# Fitting a minibinder to Stage III sporulation protein AA

A binder at this site had to cover oily side chains without stranding the polar groups beside them. The target, Stage III sporulation protein AA from Bacillales, presented leucines and aromatic rings among serines, amides, charged residues and exposed backbone. Burying the first kind is generally favorable, whereas burying the second is costly unless new partners replace the lost water.

Target sequence: MLRDLLRLFPQPVQSFIESLRTAELEELEEIRLRVGQPVECLFASRSVYSTNPLYRFSVADASYVLNQLSQYSLYAFEEELQKGYITVAGGHRVGLAGKTVLENGAVQTIRPVSSFNVRIARQKIGAAEKVIDKLYDRQTRSWQNALLIGPPQTGKTTVLRDVARIVSTGSKKNHIPSCKVGIVDERSEIAGCVAGVPQHELGVRVDVLDGCPKAEGMMMLIRSMSPDVLIVDEIGREEDVKAILEARHAGVSLIATAHGHTLEDVAKRPVFKGLFEQEAFTCVIELGKSPHPGSIKRVRRPQQTRIMR

Starting binder, a 75-residue minibinder: SESRFPGPAAREARRFLRAAASYWRLFGPDEESFSFMRRMLNRLLRRLGASREEARFFRARLLRVYRRAVRRERQ

This is the structural model for those sequences.
Amino acid sequence: MLRDLLRLFPQPVQSFIESLRTAELEELEEIRLRVGQPVECLFASRSVYSTNPLYRFSVADASYVLNQLSQYSLYAFEEELQKGYITVAGGHRVGLAGKTVLENGAVQTIRPVSSFNVRIARQKIGAAEKVIDKLYDRQTRSWQNALLIGPPQTGKTTVLRDVARIVSTGSKKNHIPSCKVGIVDERSEIAGCVAGVPQHELGVRVDVLDGCPKAEGMMMLIRSMSPDVLIVDEIGREEDVKAILEARHAGVSLIATAHGHTLEDVAKRPVFKGLFEQEAFTCVIELGKSPHPGSIKRVRRPQQTRIMR
Amino acid sequence: SESRFPGPAAREARRFLRAAASYWRLFGPDEESFSFMRRMLNRLLRRLGASREEARFFRARLLRVYRRAVRRERQ
């Protein structure tokens, strides 16, 4: 897991990270490397700094890290930097900073690179365990058209990723067959792709359009990859409507996320009001943070809600 | 480009040279990155079965790409 990540770093940095306790390593969110400074490790609410008084991250260390990063992104370095980060093995993201030159609002050079921010990617296998029985319809033997909602930081993407894994692999425990999965991963957050290859464990029946706009990607996958299920993060734009309805007409199930606290909040937005009126989703799951991110607050049926009004 | 070496090893080497040029444009040339790129190119050529002649040619081309980046940096 972290072994491949540590290979990016000079030995003093590796030694410091390895000196963290197991519980700290499990909670590690970011590693920050700045020329002239100690190493910073960030956890949810605190930072820990390297304690060796003789060590500061050097210009030579920055060059070392940059050379190691070239193994992951040499052919796509410019494109990834325009996004603001480079993805490495394991789905981790590395931000670079330093002296920049811009042209037409785009980064042309970073000379020198003087700091790095390494964001730790984690997959939570089992994050969708509690939702699967709500999403899979045993009578029709198919996945429902479903929307997972919650405010930022409620684990929507973490749950969605695990749904994709279960759809792809099936579940003997739940008597669910394996299905073909199409993922539109516009921001590379679901699959964490490096050069288009998923870094998270998603099973063997997944096709990913990495970096593709959502509406266009959904249409492409429906036409070209014959998915049983589409997985898309953060829908809610007008452009998404046609693609969502096309999936329905093609018999393709859609499982997606959206921001919002409740079904009522989301339904007030014109795009979603229209989608619910056309019965685009049969299941809405409201997620929350308690007892942990990705916990189910409520399972809603939009038809029943509309009828009760 | 040149048709002297039309095989798959040469195709990948040309792609590598373009990527190295882009890297040095973004981050600037230095001796350590040149050494690192040379090692990567050698591994690529060996893996794809390049001849000694091909390897020599593309190592020379990598050096030319590097020297051009160094010259551009001074301007």

Every structure and binding effect described here was a computational prediction, not a measurement. Each variant was compared with the parent, the best design up to that point. Edited residues always belonged to the binder, and the residues they touched to the target.

## Aspartate 30 to asparagine

Asp30, in a binder loop, only grazed the target's Ser63. The variant came out level with the parent in the prediction and was set aside. Asn30 grazed the same serine, suggesting that charge mattered little at so light a contact.

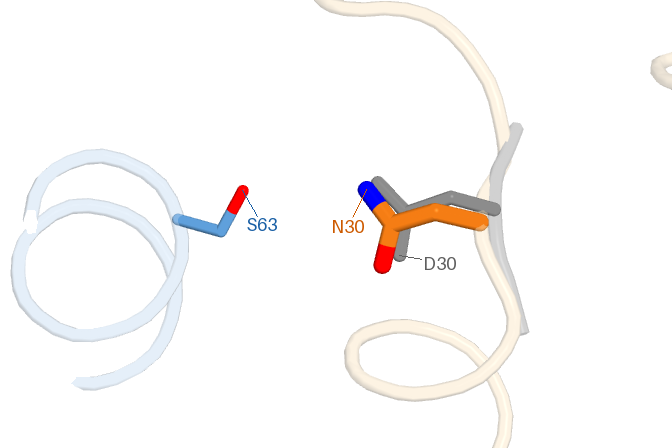
Aspartate 30 to asparagine near Ser63, with the old side chain gray, the new one orange and target residues blue. The close-ups each come from a single predicted structure, whose polar contacts are dashed; the discussion ignores those that don't recur across predictions.

## Tyrosine 23 to alanine, arginine 25 to tryptophan, glycine 28 to aspartate

In the binder's first helix, Tyr23 lay against Leu66, Ser70, Leu74 and Phe77 and hydrogen-bonded to Asn67. Arg25 formed a salt bridge with Glu78 and a backbone hydrogen bond to Arg111, which the loop residue Gly28 brushed.

This variant came out far behind in the prediction, with no reliable placement on the target. Removing both a packed ring and a charge pair was a plausible cause.

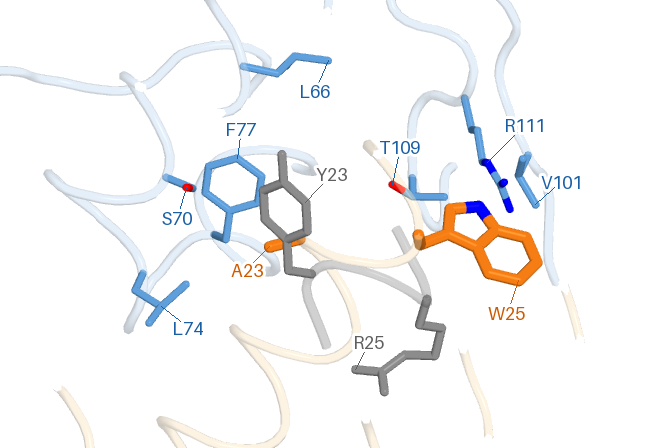
Tyrosine 23 to alanine and arginine 25 to tryptophan, with target Leu66, Leu74, Phe77 and Arg111.

## Serine 22 to alanine, serine 33 to glutamate, phenylalanine 36 to leucine

Ser22 hydrogen-bonded to Glu78. In the second helix, Ser33 skimmed Asn67, while Phe36 rested on Asn67 and Gln71.

The prediction put the variant far behind, and its binding geometry was uncertain. Leucine may have covered the target's amides less well than a flat ring, but the edits could not be judged separately.

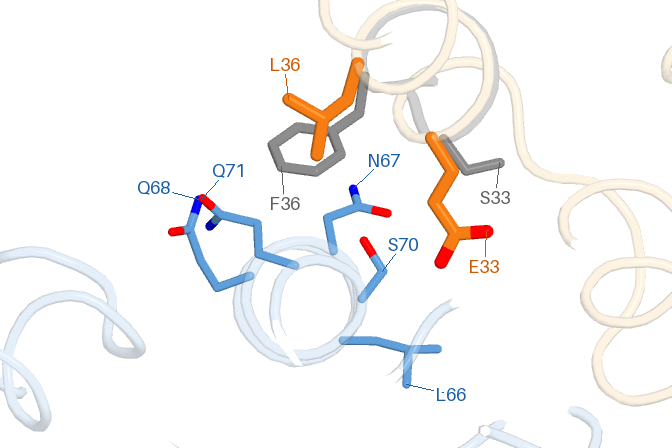
Serine 33 to glutamate and phenylalanine 36 to leucine, laid onto the parent's pose near Asn67 and Gln71.

## Arginine 15 to tyrosine, arginine 25 to asparagine, leucine 26 to arginine

Arg15 leaned on Tyr75, and Arg25 paired with Glu78. Leu26 contacted Glu78 and Leu81, and its backbone hydrogen-bonded to that of Ile110, in a target strand.

These edits came out far behind in the prediction, leaving no dependable model of the complex. Asparagine could not keep a salt bridge, and arginine may have been ill suited to the oily surface of Leu81.

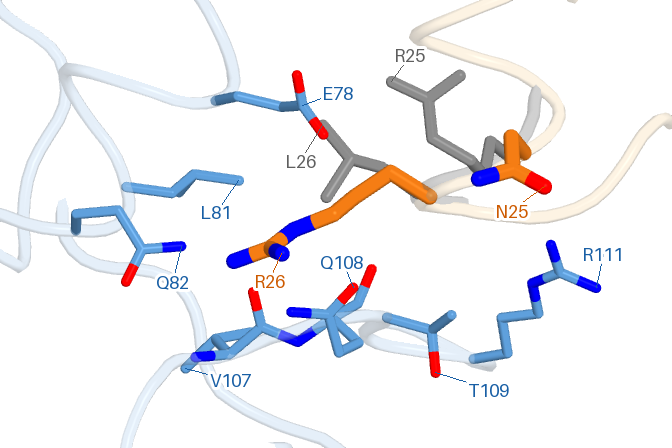
Arginine 25 to asparagine and leucine 26 to arginine, laid onto the parent's pose near Glu78, Leu81 and Arg111.

## Serine 22 to arginine, tyrosine 23 to leucine, glutamate 32 to serine

Ser22 bonded to Glu78, and Tyr23 spanned the surface from Leu66 to Phe77. Glu32, in the second helix, made only glancing contact with Ser63 and Asn67.

The variant came out ahead in the prediction and became the parent. Arg22 just reached Tyr75 and Glu78, and Leu23 kept contact with Leu74 and Phe77. Ser32 hydrogen-bonded to Asn67, and the binder's Asp30 to Ser63. Those new bonds may have outweighed the lost tyrosine contacts, though no edit was isolated.

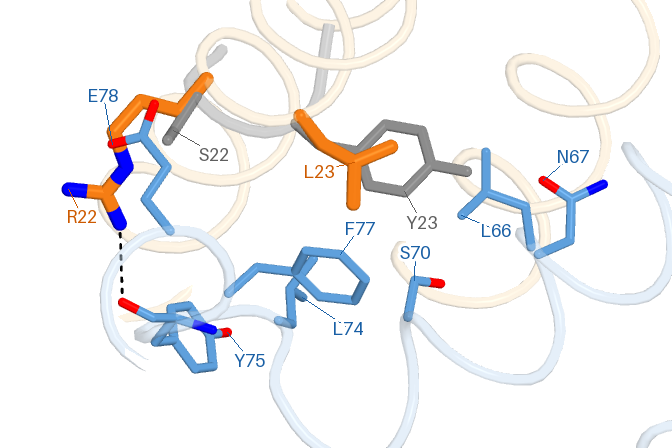
Serine 22 to arginine and tyrosine 23 to leucine, with target Leu74, Tyr75, Phe77 and Glu78.

## Alanine 13 to glycine, leucine 26 to isoleucine, arginine 72 to alanine

Ala13 and Arg72 had no lasting target contact, while Leu26 now sat against Leu81 and Thr109. Variant and parent came out about even in the prediction, so the parent stayed. Ile26 packed on Glu78 instead and kept the backbone bond to Ile110, which may explain the tolerance. The other positions stayed out of contact.

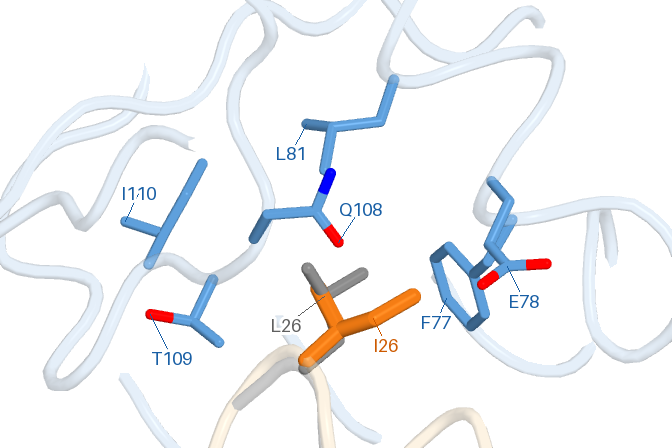
Leucine 26 to isoleucine, with target Glu78, Leu81, Thr109 and Ile110.

## Arginine 22 to glutamine, leucine 23 to phenylalanine, arginine 25 to glycine

Arg22 brushed Tyr75 and Glu78, Leu23 touched Leu74 and Phe77, and Arg25 engaged Glu78 and Arg111.

In the prediction this combination came out far behind, without a trustworthy pose. A ring had already fitted at position 23, so likelier causes were the loss of positive charge near Glu78 and glycine's tendency to loosen a helix.

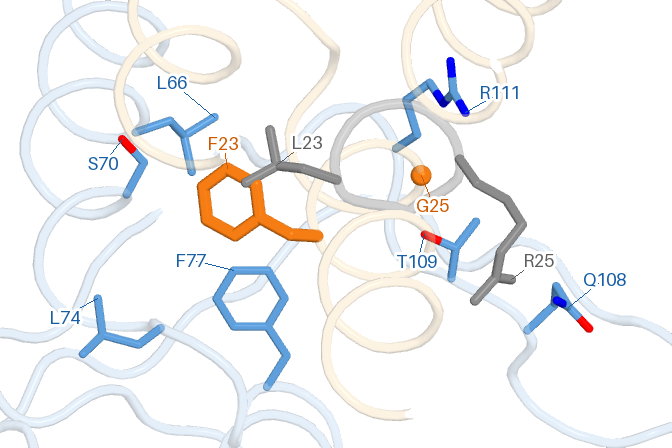
Leucine 23 to phenylalanine and arginine 25 to glycine, with target Leu74, Phe77 and Arg111.

## Glycine 28 to alanine, serine 32 to isoleucine, serine 33 to glycine

Gly28 skimmed Arg111, Ser32 hydrogen-bonded to Asn67, and Ser33 lightly touched that same asparagine. The variant came out far behind in the prediction.

Ala28 still skimmed Arg111, Ile32 packed on Leu66, and Gly33 made a backbone bond to Asn67. The binder's Glu31 gained contacts with Ser63, Asn67 and Pro112. However, binder Phe27 left Leu81, Asp30 lost Ser63, and Met37 left Leu74. The interface had apparently shifted, trading established contacts for poorer ones.

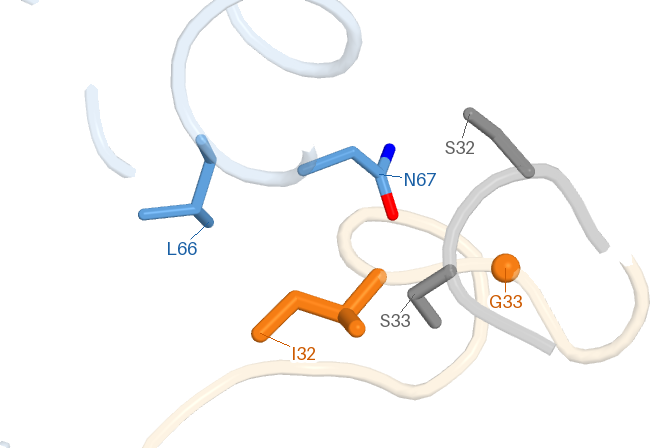
Serine 32 to isoleucine and serine 33 to glycine near Leu66 and Asn67, with the parent laid onto the new pose.

## Leucine 23 to tryptophan

Leu23 rested on the target's Leu74 and Phe77. With this single edit the variant came out ahead in the prediction and replaced the parent.

Trp23 kept those partners and also reached Leu66, Leu69 and Ser70. Binder residues Arg22 and Leu26 gained contact with Phe77, although Leu26 left Leu81. The broad indole probably covered hydrophobic surface that leucine had left open.

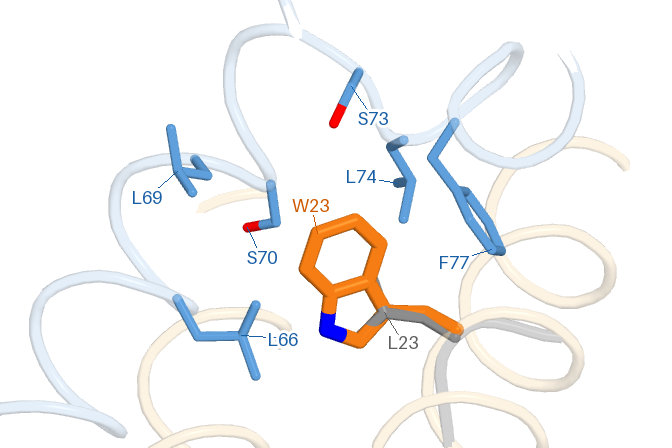
Leucine 23 to tryptophan, with target Leu66, Leu69, Ser70, Leu74 and Phe77.

## Arginine 22 to glutamate, arginine 25 to leucine, methionine 37 to phenylalanine

Arg22 now lay on Phe77 and formed the salt bridge with Glu78. Arg25 kept its backbone bond to Arg111, and Met37 touched Leu74.

The prediction left this variant far behind and unable to settle on a pose. Removing both arginines and placing an acid near Glu78 may have turned attraction into repulsion.

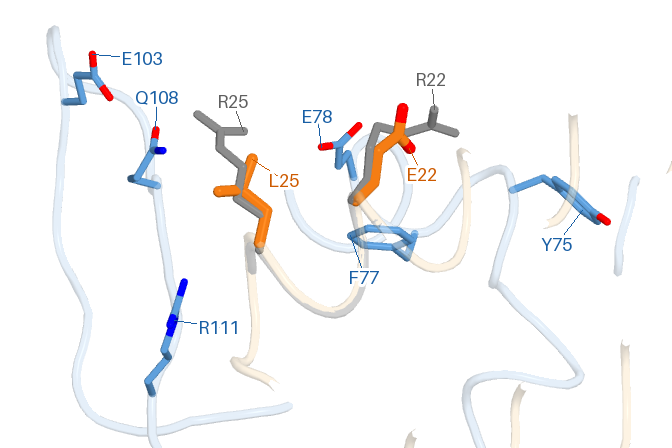
Arginine 22 to glutamate and arginine 25 to leucine, laid onto the parent's pose near Phe77, Glu78 and Arg111.

## Phenylalanine 27 to tyrosine

Phe27, at the end of the first helix, sat among Leu66, Phe77, Leu81, Leu96, Ile110 and Val113. The variant came out far behind in the prediction, and no convincing complex emerged. With this parent's surrounding side chains, the oily pocket may have offered the added hydroxyl neither room nor a partner.

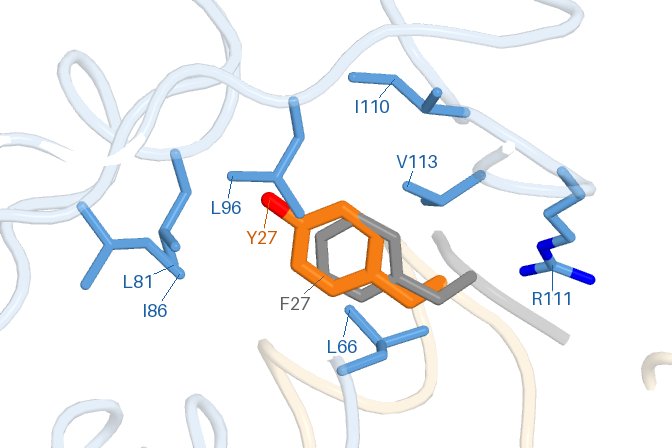
Phenylalanine 27 to tyrosine, with target Leu66, Leu81, Leu96, Ile110 and Val113.

## Arginine 15 to methionine, alanine 19 to isoleucine, arginine 22 to histidine

Arg15 touched Tyr75, Ala19 fitted against Leu74 and Tyr75, and Arg22 engaged Phe77 and Glu78.

Together the edits came out far behind in the prediction, with the binder's position unresolved. Isoleucine may have crowded a close approach to the target loop, and the shorter, mostly neutral histidine probably paired poorly with Glu78.

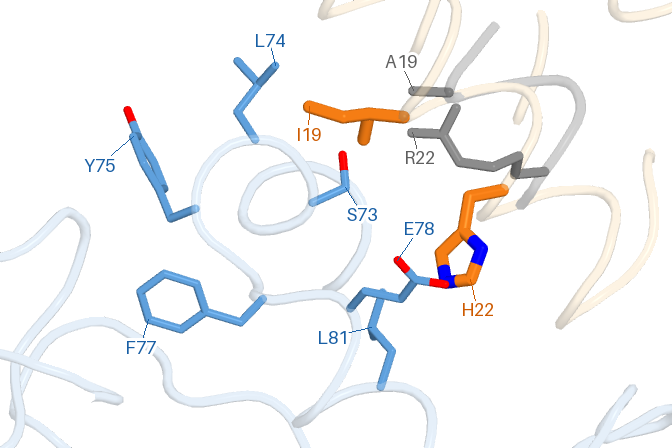
Alanine 19 to isoleucine and arginine 22 to histidine, with target Leu74, Tyr75, Phe77 and Glu78.

## Phenylalanine 27 to methionine

Phe27 occupied the pocket lined by Leu66, Leu96, Ile110 and their neighbors. The prediction showed no clear difference, and the parent was retained.

Met27 packed only on Leu66 and Phe77. Binder Leu26 gained Glu78 and swapped its backbone bond from Ile110 to Thr109, while Arg22 lost Phe77 and its salt bridge. These contacts did not explain why the losses cost so little.

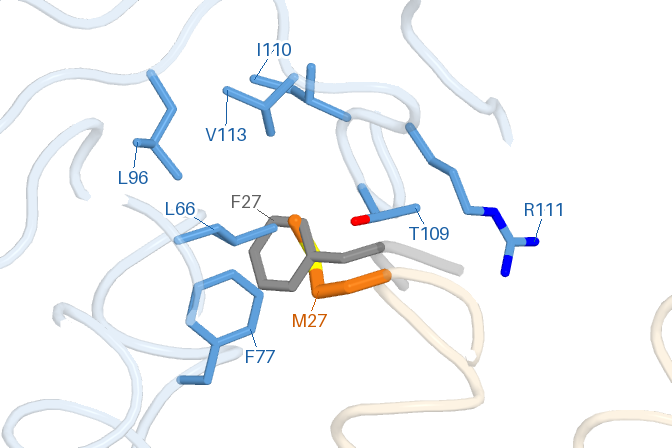
Phenylalanine 27 to methionine, with target Leu66, Phe77, Leu96 and Ile110.

## Leucine 26 to isoleucine, serine 32 to aspartate, arginine 72 to alanine

Leu26 touched Phe77 and Thr109 and bonded to Ile110, Ser32 bonded to Asn67, and Arg72 had no steady partner. This variant came out behind in the prediction.

Ile26 packed on Phe77 and Glu78 and kept its backbone bond, Ala72 stayed clear, and binder Glu73 stopped packing on Arg111. Asp32 merely grazed Ser63 and Asn67. Since the other edits had been tolerated earlier, losing the serine's hydrogen bond was the likeliest cause.

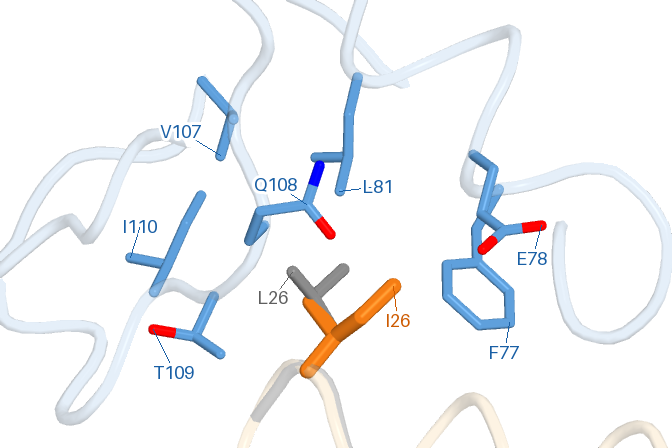
Leucine 26 to isoleucine, with target Phe77, Glu78, Thr109 and Ile110.

## Leucine 26 to isoleucine, phenylalanine 34 to tyrosine, glutamate 73 to aspartate

Leu26 lay against Phe77 and Thr109, and Phe34 made no lasting contact. Glu73, in the third helix, packed and formed a salt bridge with Arg111.

Neither design came out ahead in the prediction, and the parent stood. Ile26 kept leucine's contacts and added Glu78, Tyr34 stayed clear, and Asp73 retained the salt bridge. The conservative changes seemed to preserve what mattered.

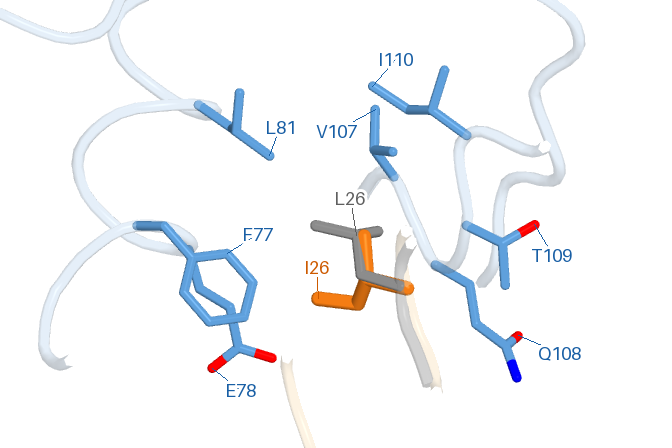
Leucine 26 to isoleucine, with target Phe77, Glu78, Thr109 and Ile110.

## Alanine 20 to valine, leucine 26 to phenylalanine, phenylalanine 27 to tyrosine

Ala20 scarcely reached Leu74, Leu26 touched Phe77 and Thr109, and Phe27 filled the hydrophobic pocket. The variant came out ahead in the prediction and was carried forward.

Val20 packed on Leu74. Phe26 spread over Leu81, Gln82 and the strand from Val107 to Ile110, keeping the backbone bond. Tyr27 retained the pocket contacts except Phe77. Binder Trp23 exchanged Phe77 for Ser73, and Arg22 gave up Phe77 and its salt bridge, instead packing on Glu78 and bonding to the backbone of Ala76.

Tyrosine alone had been strongly disfavored, so repacking around it probably made it acceptable here. The gain could not be assigned to any one edit.

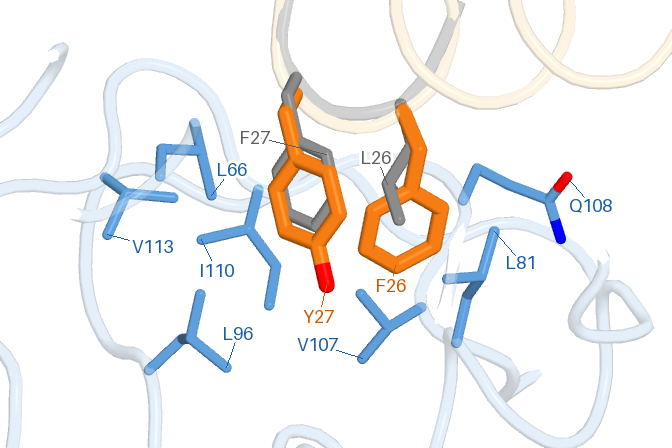
Leucine 26 to phenylalanine and phenylalanine 27 to tyrosine, with target Leu81, Leu96, Val107 and Ile110.

## The overall best design

That last variant was the best, coming out far ahead of the start in the prediction, with a confidently modelled interface. It carried the new residues Val20, Arg22, Trp23, Phe26, Tyr27 and Ser32.

Final sequence: SESRFPGPAAREARRFLRAVARWWRFYGPDESSFSFMRRMLNRLLRRLGASREEARFFRARLLRVYRRAVRRERQ

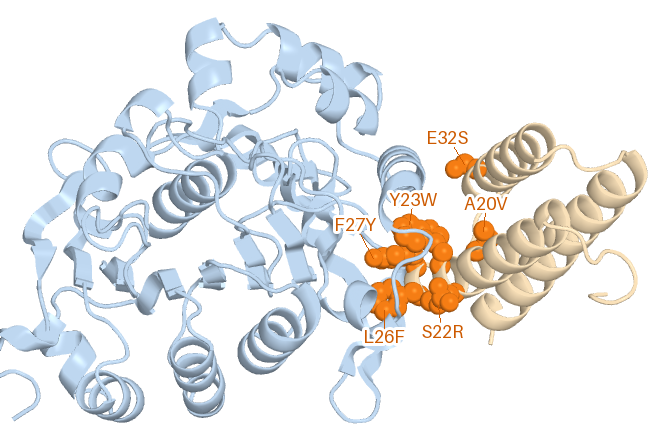
The final complex, with the target pale blue, the binder pale orange and side chains that differ from the start as orange spheres.

## What this target wanted from a binder

The predictions favored large, mostly hydrophobic side chains at binder positions 23, 26 and 27. Tryptophan at 23, covering the target's Leu66 and Leu74, was the only gain traced to a single edit. Phenylalanine at 26 lay along the target strand, with its backbone bonded to Ile110. Position 27 accepted phenylalanine or methionine, but tyrosine only alongside Val20 and Phe26. Binder Phe16, Ala19, Val20 and Met37 completed the cover over Leu74.

Around this core, the predictions favored binder arginines at 22 and 25 near Glu78, serine at 32 for Asn67, and an acid at 73 for Arg111. They argued against replacing Arg25, putting an acid at 22 or 32, enlarging Ala19, or placing alanine at 23 or arginine at 26. Each of those warnings came from combined edits and so remained an inference.